# Mutating a minibinder against a Flavobacteriales HEPN domain protein

The target was the pEK499-p136 HEPN domain-containing protein from Flavobacteriales.

Target sequence: MDDKKIIDDRISTKLSDVNNLNVSEIRSHIIVTINQFEYYCSLILLSYFEPKKDKEYDFVKVLLNGSIIGFGGKVKLLRSLSIIDEDEFSRLMQLANIRNGFAHSLHFETLNEDNNMENGEITTKLQHSLEILSNKGEIELKNMKEWFEIFMEKSDYFLYWLPQVYEDYRINGEIRKVNKQDNYRIHK

Starting binder: MDFEFDEDMSFDEFQERMNDFLQAILEAARDPDTDDHEVYDLFRRFSRLFRKYKRRVKPTMSLREKMLFNQFWMNMPEEYIEAFLKR

Predicted complex (target, then binder):
């Protein structure tokens, strides 16, 4: 029994190898991440508008309900209120587009052979792809690992920044306000 | 609370210490006599320590490790946020 447990622990560790990502885990992680970003957007909007105490539940749970105003809509609200700048808006909208691609697109698997010319060894690699309809109306195949890497890089900043914006308002009463004229680089 | 982490601190050891810190934050957030400023200062310290450790280990992380690390951050109890909203 002890030897089997030791072997099973080693097998489990090998199967959890970081290079072998589960498609379901990737989709779940992206959805959960965007849902958390949406939650903080709602908290920031709550802090900005300061509804009466007895209206806060209705404001967050009804008006800002995801089925009425989704993540993209809340990001647009933050932009319209000058809480985020044009670069932050574009980056958050890119994350929303990646989430939509993972949530709605068909997943395809392909097997690619890699022939090592030094020793003649042939290896087979499983490649996961998403079928995406582009803005130009063309069907594109996107590599899932590459899309997930882009998502991880672009989301990393906001994991900490969005809570910070909310906390800065709640503690210091400082509502972040981006000057739209400064964003135009009007140094003539 | 004096939080320093060793250059060789494992992720498991880091998780344990940060979970203890999070419990202290939750206790403060649920105590109506604790000032709002004090609660937010604790969470800011938590966030800075988390980011400092992540920056140190990020160059060696695989994609899966980055995912698991972010999941640990995002598993911050919703109870803290909801408790704070009720203050």
């Amino acid at each position: 029994m002890d030897d089997k447990k030791i072997i099973d622990d080693r097998i489990s560790t090998k199967l959890s190898d970081v290079n072998n990502l589960n498609v379901s885990e990737i989709r779940s992680h992206i959805i959960v991440t965007i849902n958390q970003f949406e939650y903080y957007c709602s908290l920031i909007l709550l802090s900005y508008f300061e509804p009466k105490k007895d209206k806060e539940y209705d404001f967050v749970k009804v008006l800002l309900n995801g089925s009425i105003i989704g993540f993209g809509g809340k990001v647009k609200l933050l932009r319209s209120l000058s809480i985020i700048d044009e670069d932050e808006f574009s980056r958050l909208m890119q994350l929303a587009n990646i989430r939509n691609g993972f949530a709605h697109s068909l997943h395809f698997e392909t097997l690619n052979e890699d022939n090592n010319m030094e020793n003649g060894e042939i290896t087979t690699k499983l490649q996961h792809s998403l079928e995406i309809l582009s803005n130009k109306g063309e069907i594109e195949l996107k590599n899932m690992k590459e899309w997930f890497e882009i998502f991880m890089e672009k989301s990393d900043y906001f994991l900490y920044w969005l809570p910070q914006v909310y906390e800065d308002y709640r503690i210091n009463g400082e509502i972040r306000k981006v000057n739209k004229q400064d964003n135009y680089r009007i140094h003539k | 609370m004096d939080f320093e982490f060793d250059e060789d601190m494992s992720f498991d050891e880091f998780q344990e210490r940060m979970n203890d810190f999070l419990q202290a934050i939750l206790e403060a957030a649920r105590d109506p006599d604790t000032d709002d400023h004090e609660v937010y200062d604790l969470f800011r310290r938590f966030s800075r320590l988390f980011r400092k450790y992540k920056r140190r280990v990020k160059p060696t992380m695989s994609l899966r490790e980055k995912m698991l690390f972010n999941q640990f951050w995002m598993n911050m109890p919703e109870e803290y946020i909801e408790a704070f909203l009720k203050r």

All structures and outcomes here are a structural model's predictions, and none was measured.

## Round 1: F43Y, K54R, K66E, E82K

When F43Y, K54R, K66E and E82K were introduced, the predicted complex was weaker. Binder Arg54 kept the salt bridge to target Asp156 but no longer touched Tyr160, and binder Lys82 gave up a hydrogen bond to target Tyr39. The other two mutations changed little locally. The pose shifted, breaking binder Arg44's salt bridge to target Asp168. The starting design remained the incumbent.

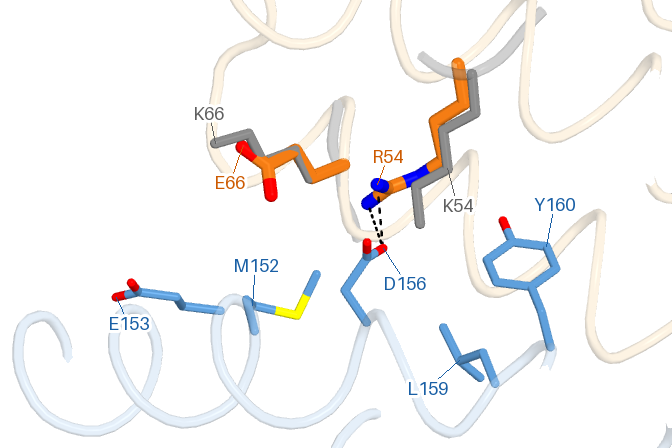
K54R and K66E near target Met152, Asp156 and Tyr160, with old side chains gray, new ones orange and target residues blue. Only one of the repeated predictions is pictured each time, with dashes for its possible hydrogen bonds; some don't hold up in repeat predictions, and the text doesn't count them.

## Round 2: S47G, E82K, F84L, R87I

For this binder, S47G, E82K, F84L and R87I were predicted to be binding-neutral. Binder Lys82 left target Tyr39 for Glu167, close to the like-charged Arg170. The other mutations removed only marginal contacts. As the pose moved, binder Glu78 picked up a hydrogen bond to target Tyr39, perhaps compensating. The incumbent stayed.

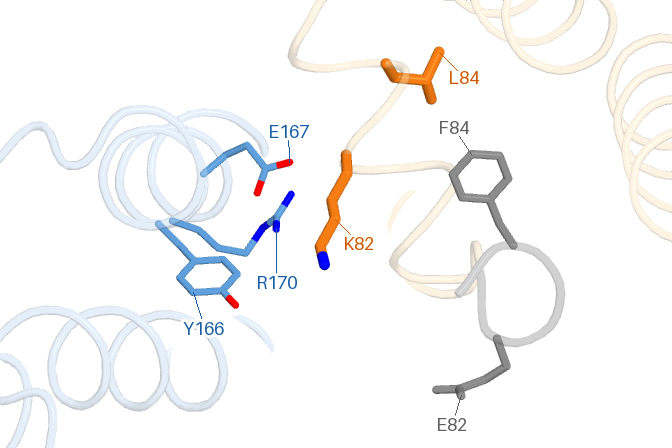
E82K and F84L near target Glu167 and Arg170, with the old binder laid onto the new pose.

## Round 3: Y40R, R51F, E78K, L85V

Once Y40R, R51F, E78K and L85V were introduced, the design became a tighter binder in the model. On the binder's second helix, Phe51 added target Ile186 to the existing Tyr160 contact, while Arg40 retained only target Ile171. On the third, Lys78 lay against target Tyr39 and made a backbone hydrogen bond to target Tyr40, where glutamate had held no steady contact. Binder Val85 moved from target Leu43 to Arg170. Extra nonpolar packing may have helped, though no mutation was tested alone. This became the incumbent.

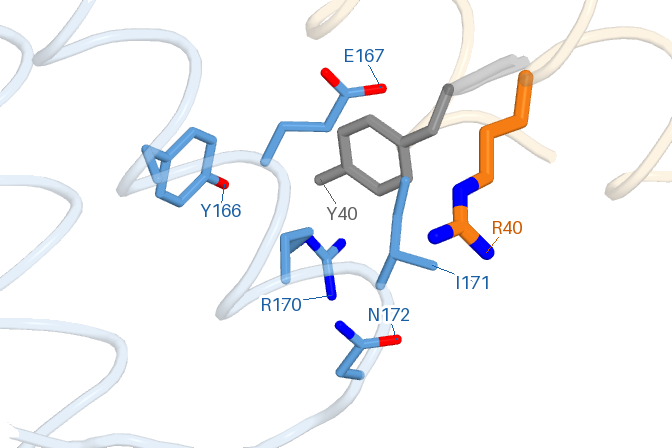
Y40R near target Glu167, Arg170 and Ile171.

## Round 4: R64Y, M74S, N75D, Y80W

With R64Y, M74S, N75D and Y80W, the predicted complex was far weaker, and the model could not place the binder reliably. In the incumbent, binder Met74 had rested on target Thr33 and Leu159, a surface serine is probably too small to cover. Binder Arg64, Asn75 and Tyr80 had made polar bonds to target Glu25, Gln36 and Glu167, respectively. The mutations were dropped.

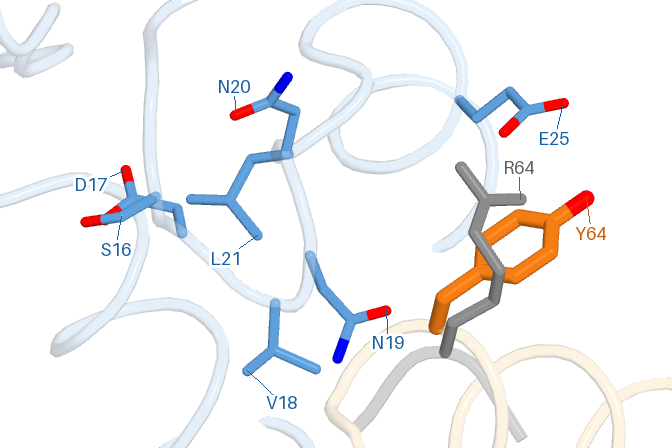
R64Y near target Val18, Leu21 and Glu25.

## Round 5: R64Y, M67I, Y80R, E82A

R64Y, M67I, Y80R and E82A together were binding-neutral in the prediction. Binder Ile67 preserved methionine's packing on target Leu21, His29 and Phe148. Binder Tyr64 kept target Leu21 without the Glu25 salt bridge, binder Arg80 let go of target Glu167, and Ala82 replaced a peripheral side chain. Those polar bonds appeared dispensable, and R64Y alone seemed unlikely to explain round 4. The incumbent stayed.

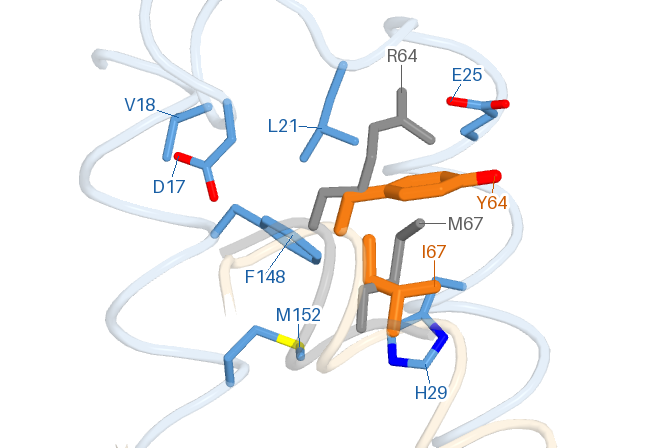
M67I and R64Y near target Leu21, Glu25, His29 and Phe148.

## Round 6: F51L, K58Q, Y80H, I81N

Once F51L, K58Q, Y80H and I81N were in, the design was modelled as a weaker binder. Neutral Gln58 could not keep the binder's salt bridge to target Asp156. Binder Leu51 lost target Ile186, and the polar Asn81 lost target Tyr166. Binder His80 found target Tyr39, Tyr40 and Tyr166 in place of Glu167, apparently without offsetting the losses. The variant was discarded.

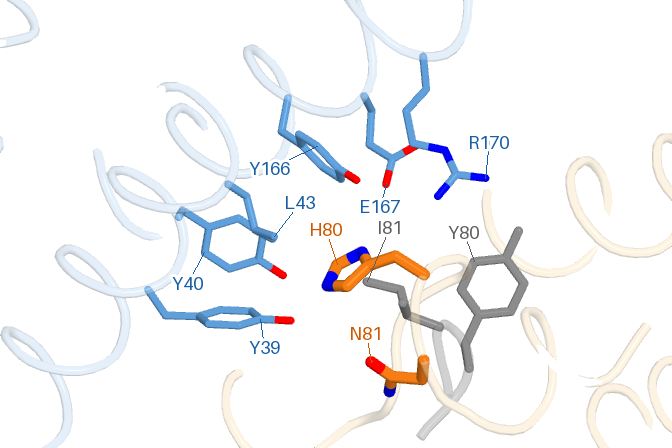
Y80H and I81N near target Tyr39, Tyr40 and Tyr166, with the old binder laid onto the new pose.

## Round 7: K54A, K58A, R64Q, I81K

When K54A, K58A, R64Q and I81K were introduced, the computed complex was far weaker, with no dependable pose. The alanines removed both binder lysines that had paired with target Asp156, a plausible cause. However, the binder also lost the charge facing target Glu25 and the isoleucine that had rested on target Tyr166. The incumbent was kept.

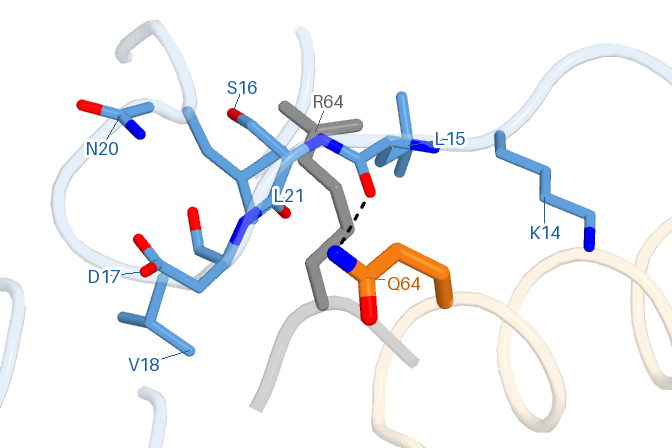
R64Q near target Val18, Asn20 and Leu21.

## Round 8: F50Y, R64F, M67H, N75E

For this binder, F50Y, R64F, M67H and N75E were predicted to hinder binding severely. No trustworthy pose emerged, so only the old contacts offered clues. Binder His67 put a polar ring where methionine had met target Leu21 and Phe148, and Glu75 replaced the asparagine bonded to target Gln36. Binder Phe50 and Arg64 had touched target Tyr160 and Glu25, respectively. Nothing was carried forward.

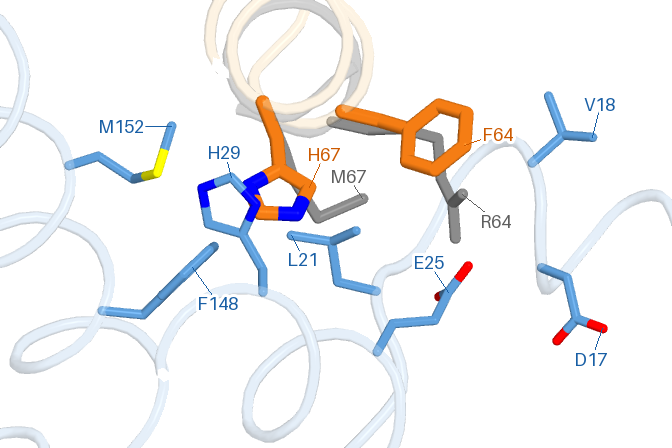
M67H and R64F near target Leu21, His29 and Phe148, with the variant laid onto the earlier design's pose.

## Round 9: R44D, K58L, K78E, Y80L

After R44D, K58L, K78E and Y80L, the design became a much weaker binder in the model. Binder Asp44 sat near the like-charged target Glu167. Binder Leu58, Glu78 and Leu80 made no stable contacts, giving up target Asp156, Tyr39 and Tyr40, and Glu167, respectively. Removing positive charge opposite a largely acidic surface probably contributed. The incumbent stayed.

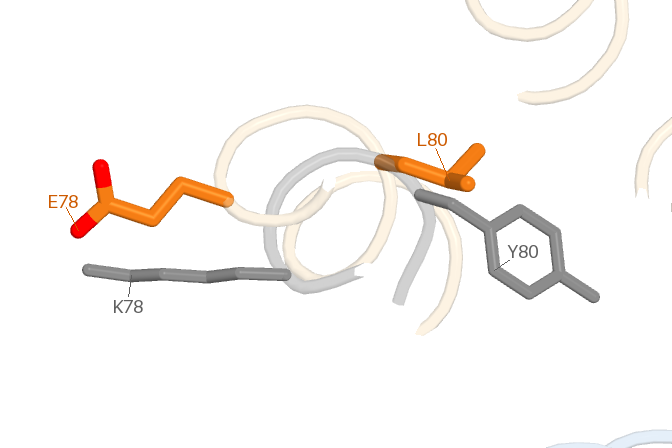
K78E and Y80L, with the old binder laid onto the new pose and no target residue close enough to draw.

## Round 10: R64Q, N75F, K78H, V85F

With R64Q, N75F, K78H and V85F, the predicted complex was far weaker. Binder Phe75 traded the hydrogen bond to target Gln36 for packing on Val32. Binder Gln64 lost target Val18 and Glu25, and binder His78 lost the backbone bond to target Tyr40. Binder Phe85 added target Leu46, but new aromatic contacts apparently did not make up for the lost bonds. The variant was dropped.

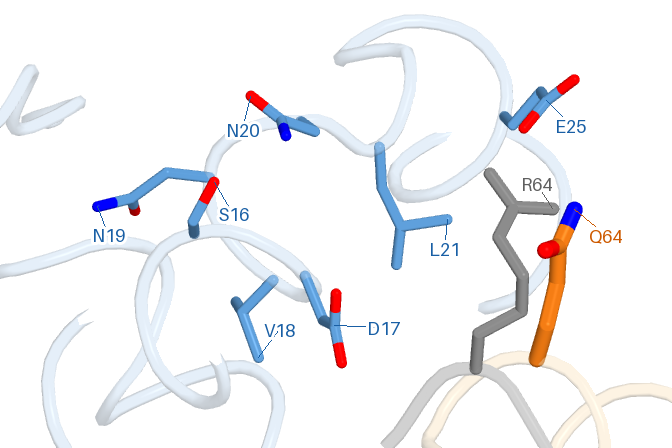
R64Q near target Val18, Leu21 and Glu25.

## Round 11: L63F, R64M, N75E, V85M

L63F, R64M, N75E and V85M were predicted to hinder binding greatly, leaving the pose uncertain. Binder Leu63 had nestled among target Leu21, Phe148 and Met152, while Arg64 and Val85 had met target Glu25 and Arg170. Every replacement of binder Asn75 had now accompanied a large predicted loss, suggesting a role for its amide beside target Gln36, although other mutations always came with it. The incumbent was kept.

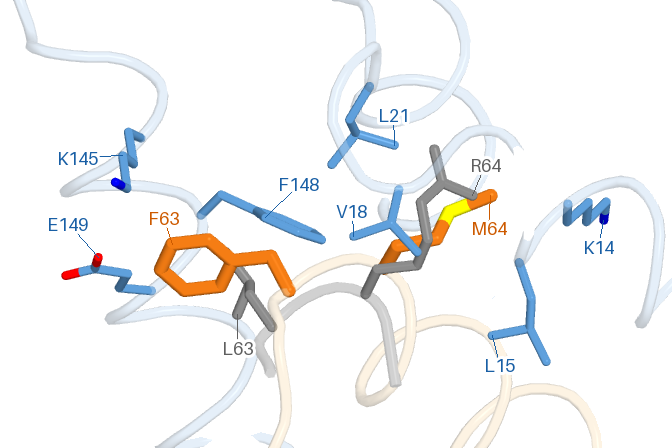
L63F and R64M near target Val18, Leu21 and Phe148.

## Round 12: R48D, R64K, P77S, E82D

Once R48D, R64K, P77S and E82D were introduced, the design became a much tighter binder in the prediction. Binder Asp48 hydrogen-bonded to target Tyr160, and Asp82 to target Tyr39, where the longer originals had only grazed the target. Binder Ser77 left target Pro163 and bonded to target Gln36 and Tyr40, which proline's side chain cannot do. Binder Lys64 kept target Leu21 but not Glu25.

The pose shifted, and binder Arg40 and Arg44 now paired with target Asp168. Short polar side chains seemed to suit the target's tyrosines, though the credit could not be divided. This became the incumbent.

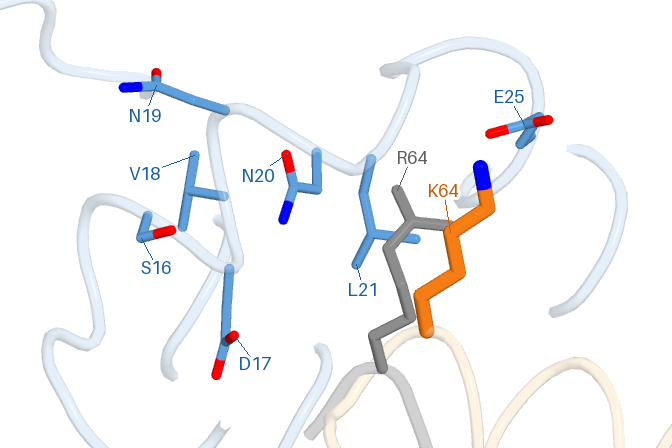
R64K near target Val18, Leu21 and Glu25.

## Round 13: K54R, Q71R, S77E, F84M

When K54R, Q71R, S77E and F84M were introduced, the predicted complex was about as tight as before. Binder Arg54 maintained the salt bridge to target Asp156, and Glu77 still bonded to target Tyr40. Binder Arg71 swapped a hydrogen bond to target His29 for packing. Binder Met84 kept only its backbone bond to target Arg170, a loss perhaps balanced by binder Asp36's new salt bridge there. The incumbent stayed.

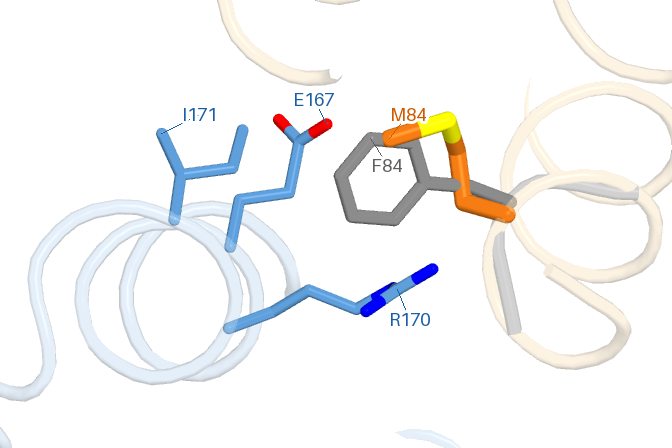
F84M near target Glu167, Arg170 and Ile171, with the old binder laid onto the new pose.

## Round 14: R40E, F51Y, L63F, V85P

For this binder, R40E, F51Y, L63F and V85P were predicted to hinder binding. Binder Glu40 turned a salt bridge with target Asp168 into a likely repulsion. Binder Tyr51 lost target Leu159, and Pro85, a poor helix former, lost target Leu43 and Tyr166. Binder Phe63 kept leucine's contacts, making it a less obvious cause. The variant was discarded.

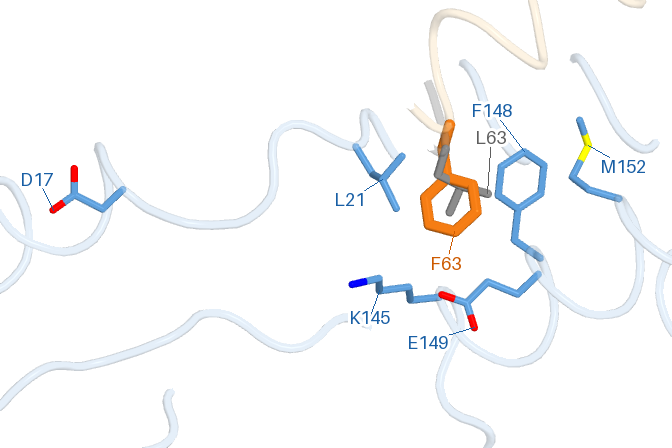
L63F near target Leu21, Lys145, Phe148 and Glu149.

## Round 15: F51I, K58N, N70L, M74Y

With F51I, K58N, N70L and M74Y in place, the design was computed to be a far weaker binder. Binder Asn58 lost the salt bridges to target Glu153 and Asp156, and Leu70 could not hydrogen-bond to that aspartate. Binder Ile51 and Leu70 both lost target Leu159. The bulkier binder Tyr74 reached target His29 and Val32 but lost Gln36. Stripping partners from target Asp156 again looked costly. The incumbent was kept.

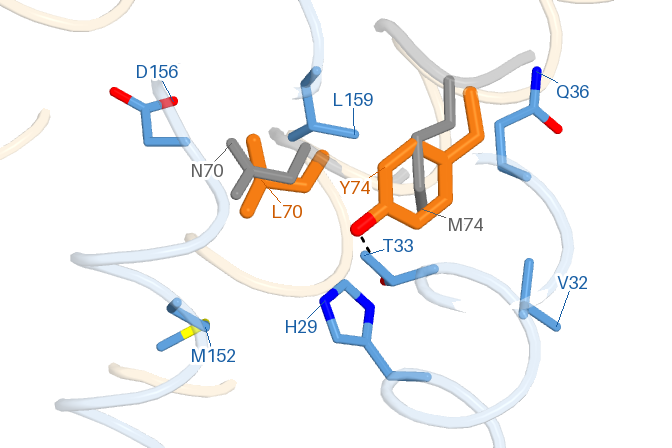
M74Y and N70L near target Thr33, Gln36, Asp156 and Leu159.

## Round 16: F51H, R55H, M74L, Y80I

When F51H, R55H, M74L and Y80I were introduced, the predicted complex was essentially no different in strength. Binder Leu74 reproduced methionine's contacts with target Thr33, Gln36 and Leu159. Binder His51 kept target Tyr160 but not Leu159, His55 shed a marginal contact, and Ile80 released target Glu167. New packing by binder Phe43 around target Pro163 may have compensated. The incumbent stayed.

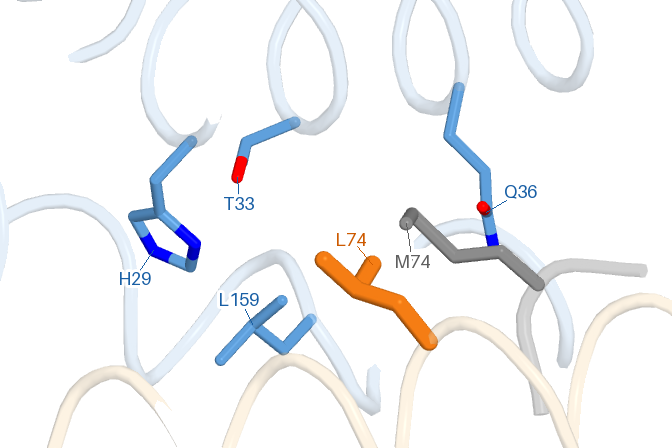
M74L near target Thr33, Gln36 and Leu159.

## The final design and what the target favored

The best design came from round 12 and carried Y40R, R48D, R51F, R64K, P77S, E78K, E82D and L85V. It was predicted to bind far better than the start, with a confidently modelled interface.

Final binder: MDFEFDEDMSFDEFQERMNDFLQAILEAARDPDTDDHEVRDLFRRFSDLFFKYKRRVKPTMSLKEKMLFNQFWMNMSKEYIDAFVKR

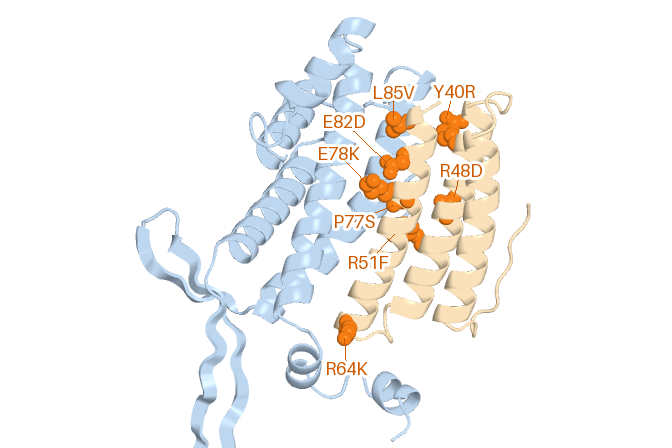
The final complex, with the target pale blue, the binder pale orange and side chains that differ from the start as orange spheres.

The predictions favored positive charge at binder positions 54 and 58, opposite target Asp156, and at 40 and 44, opposite target Asp168. They favored medium-sized nonpolar side chains at binder 63 and 67, against target Leu21 and Phe148, and methionine or leucine at 74, against target Leu159. Binder Phe51 covered target Leu159 and Tyr160, and binder Ile81 and Val85 covered target Tyr166.

Short hydrogen-bonding side chains suited binder 48, 70, 77 and 82, facing target Tyr160, Asp156, Gln36 and Tyr39, respectively. Binder 64 and 80 tolerated some variety. With the caveat that mutations always came in groups, the predictions argued against acids at binder 40 and 44, losing the charge at 58, serine or tyrosine at 74, and replacing Asn75.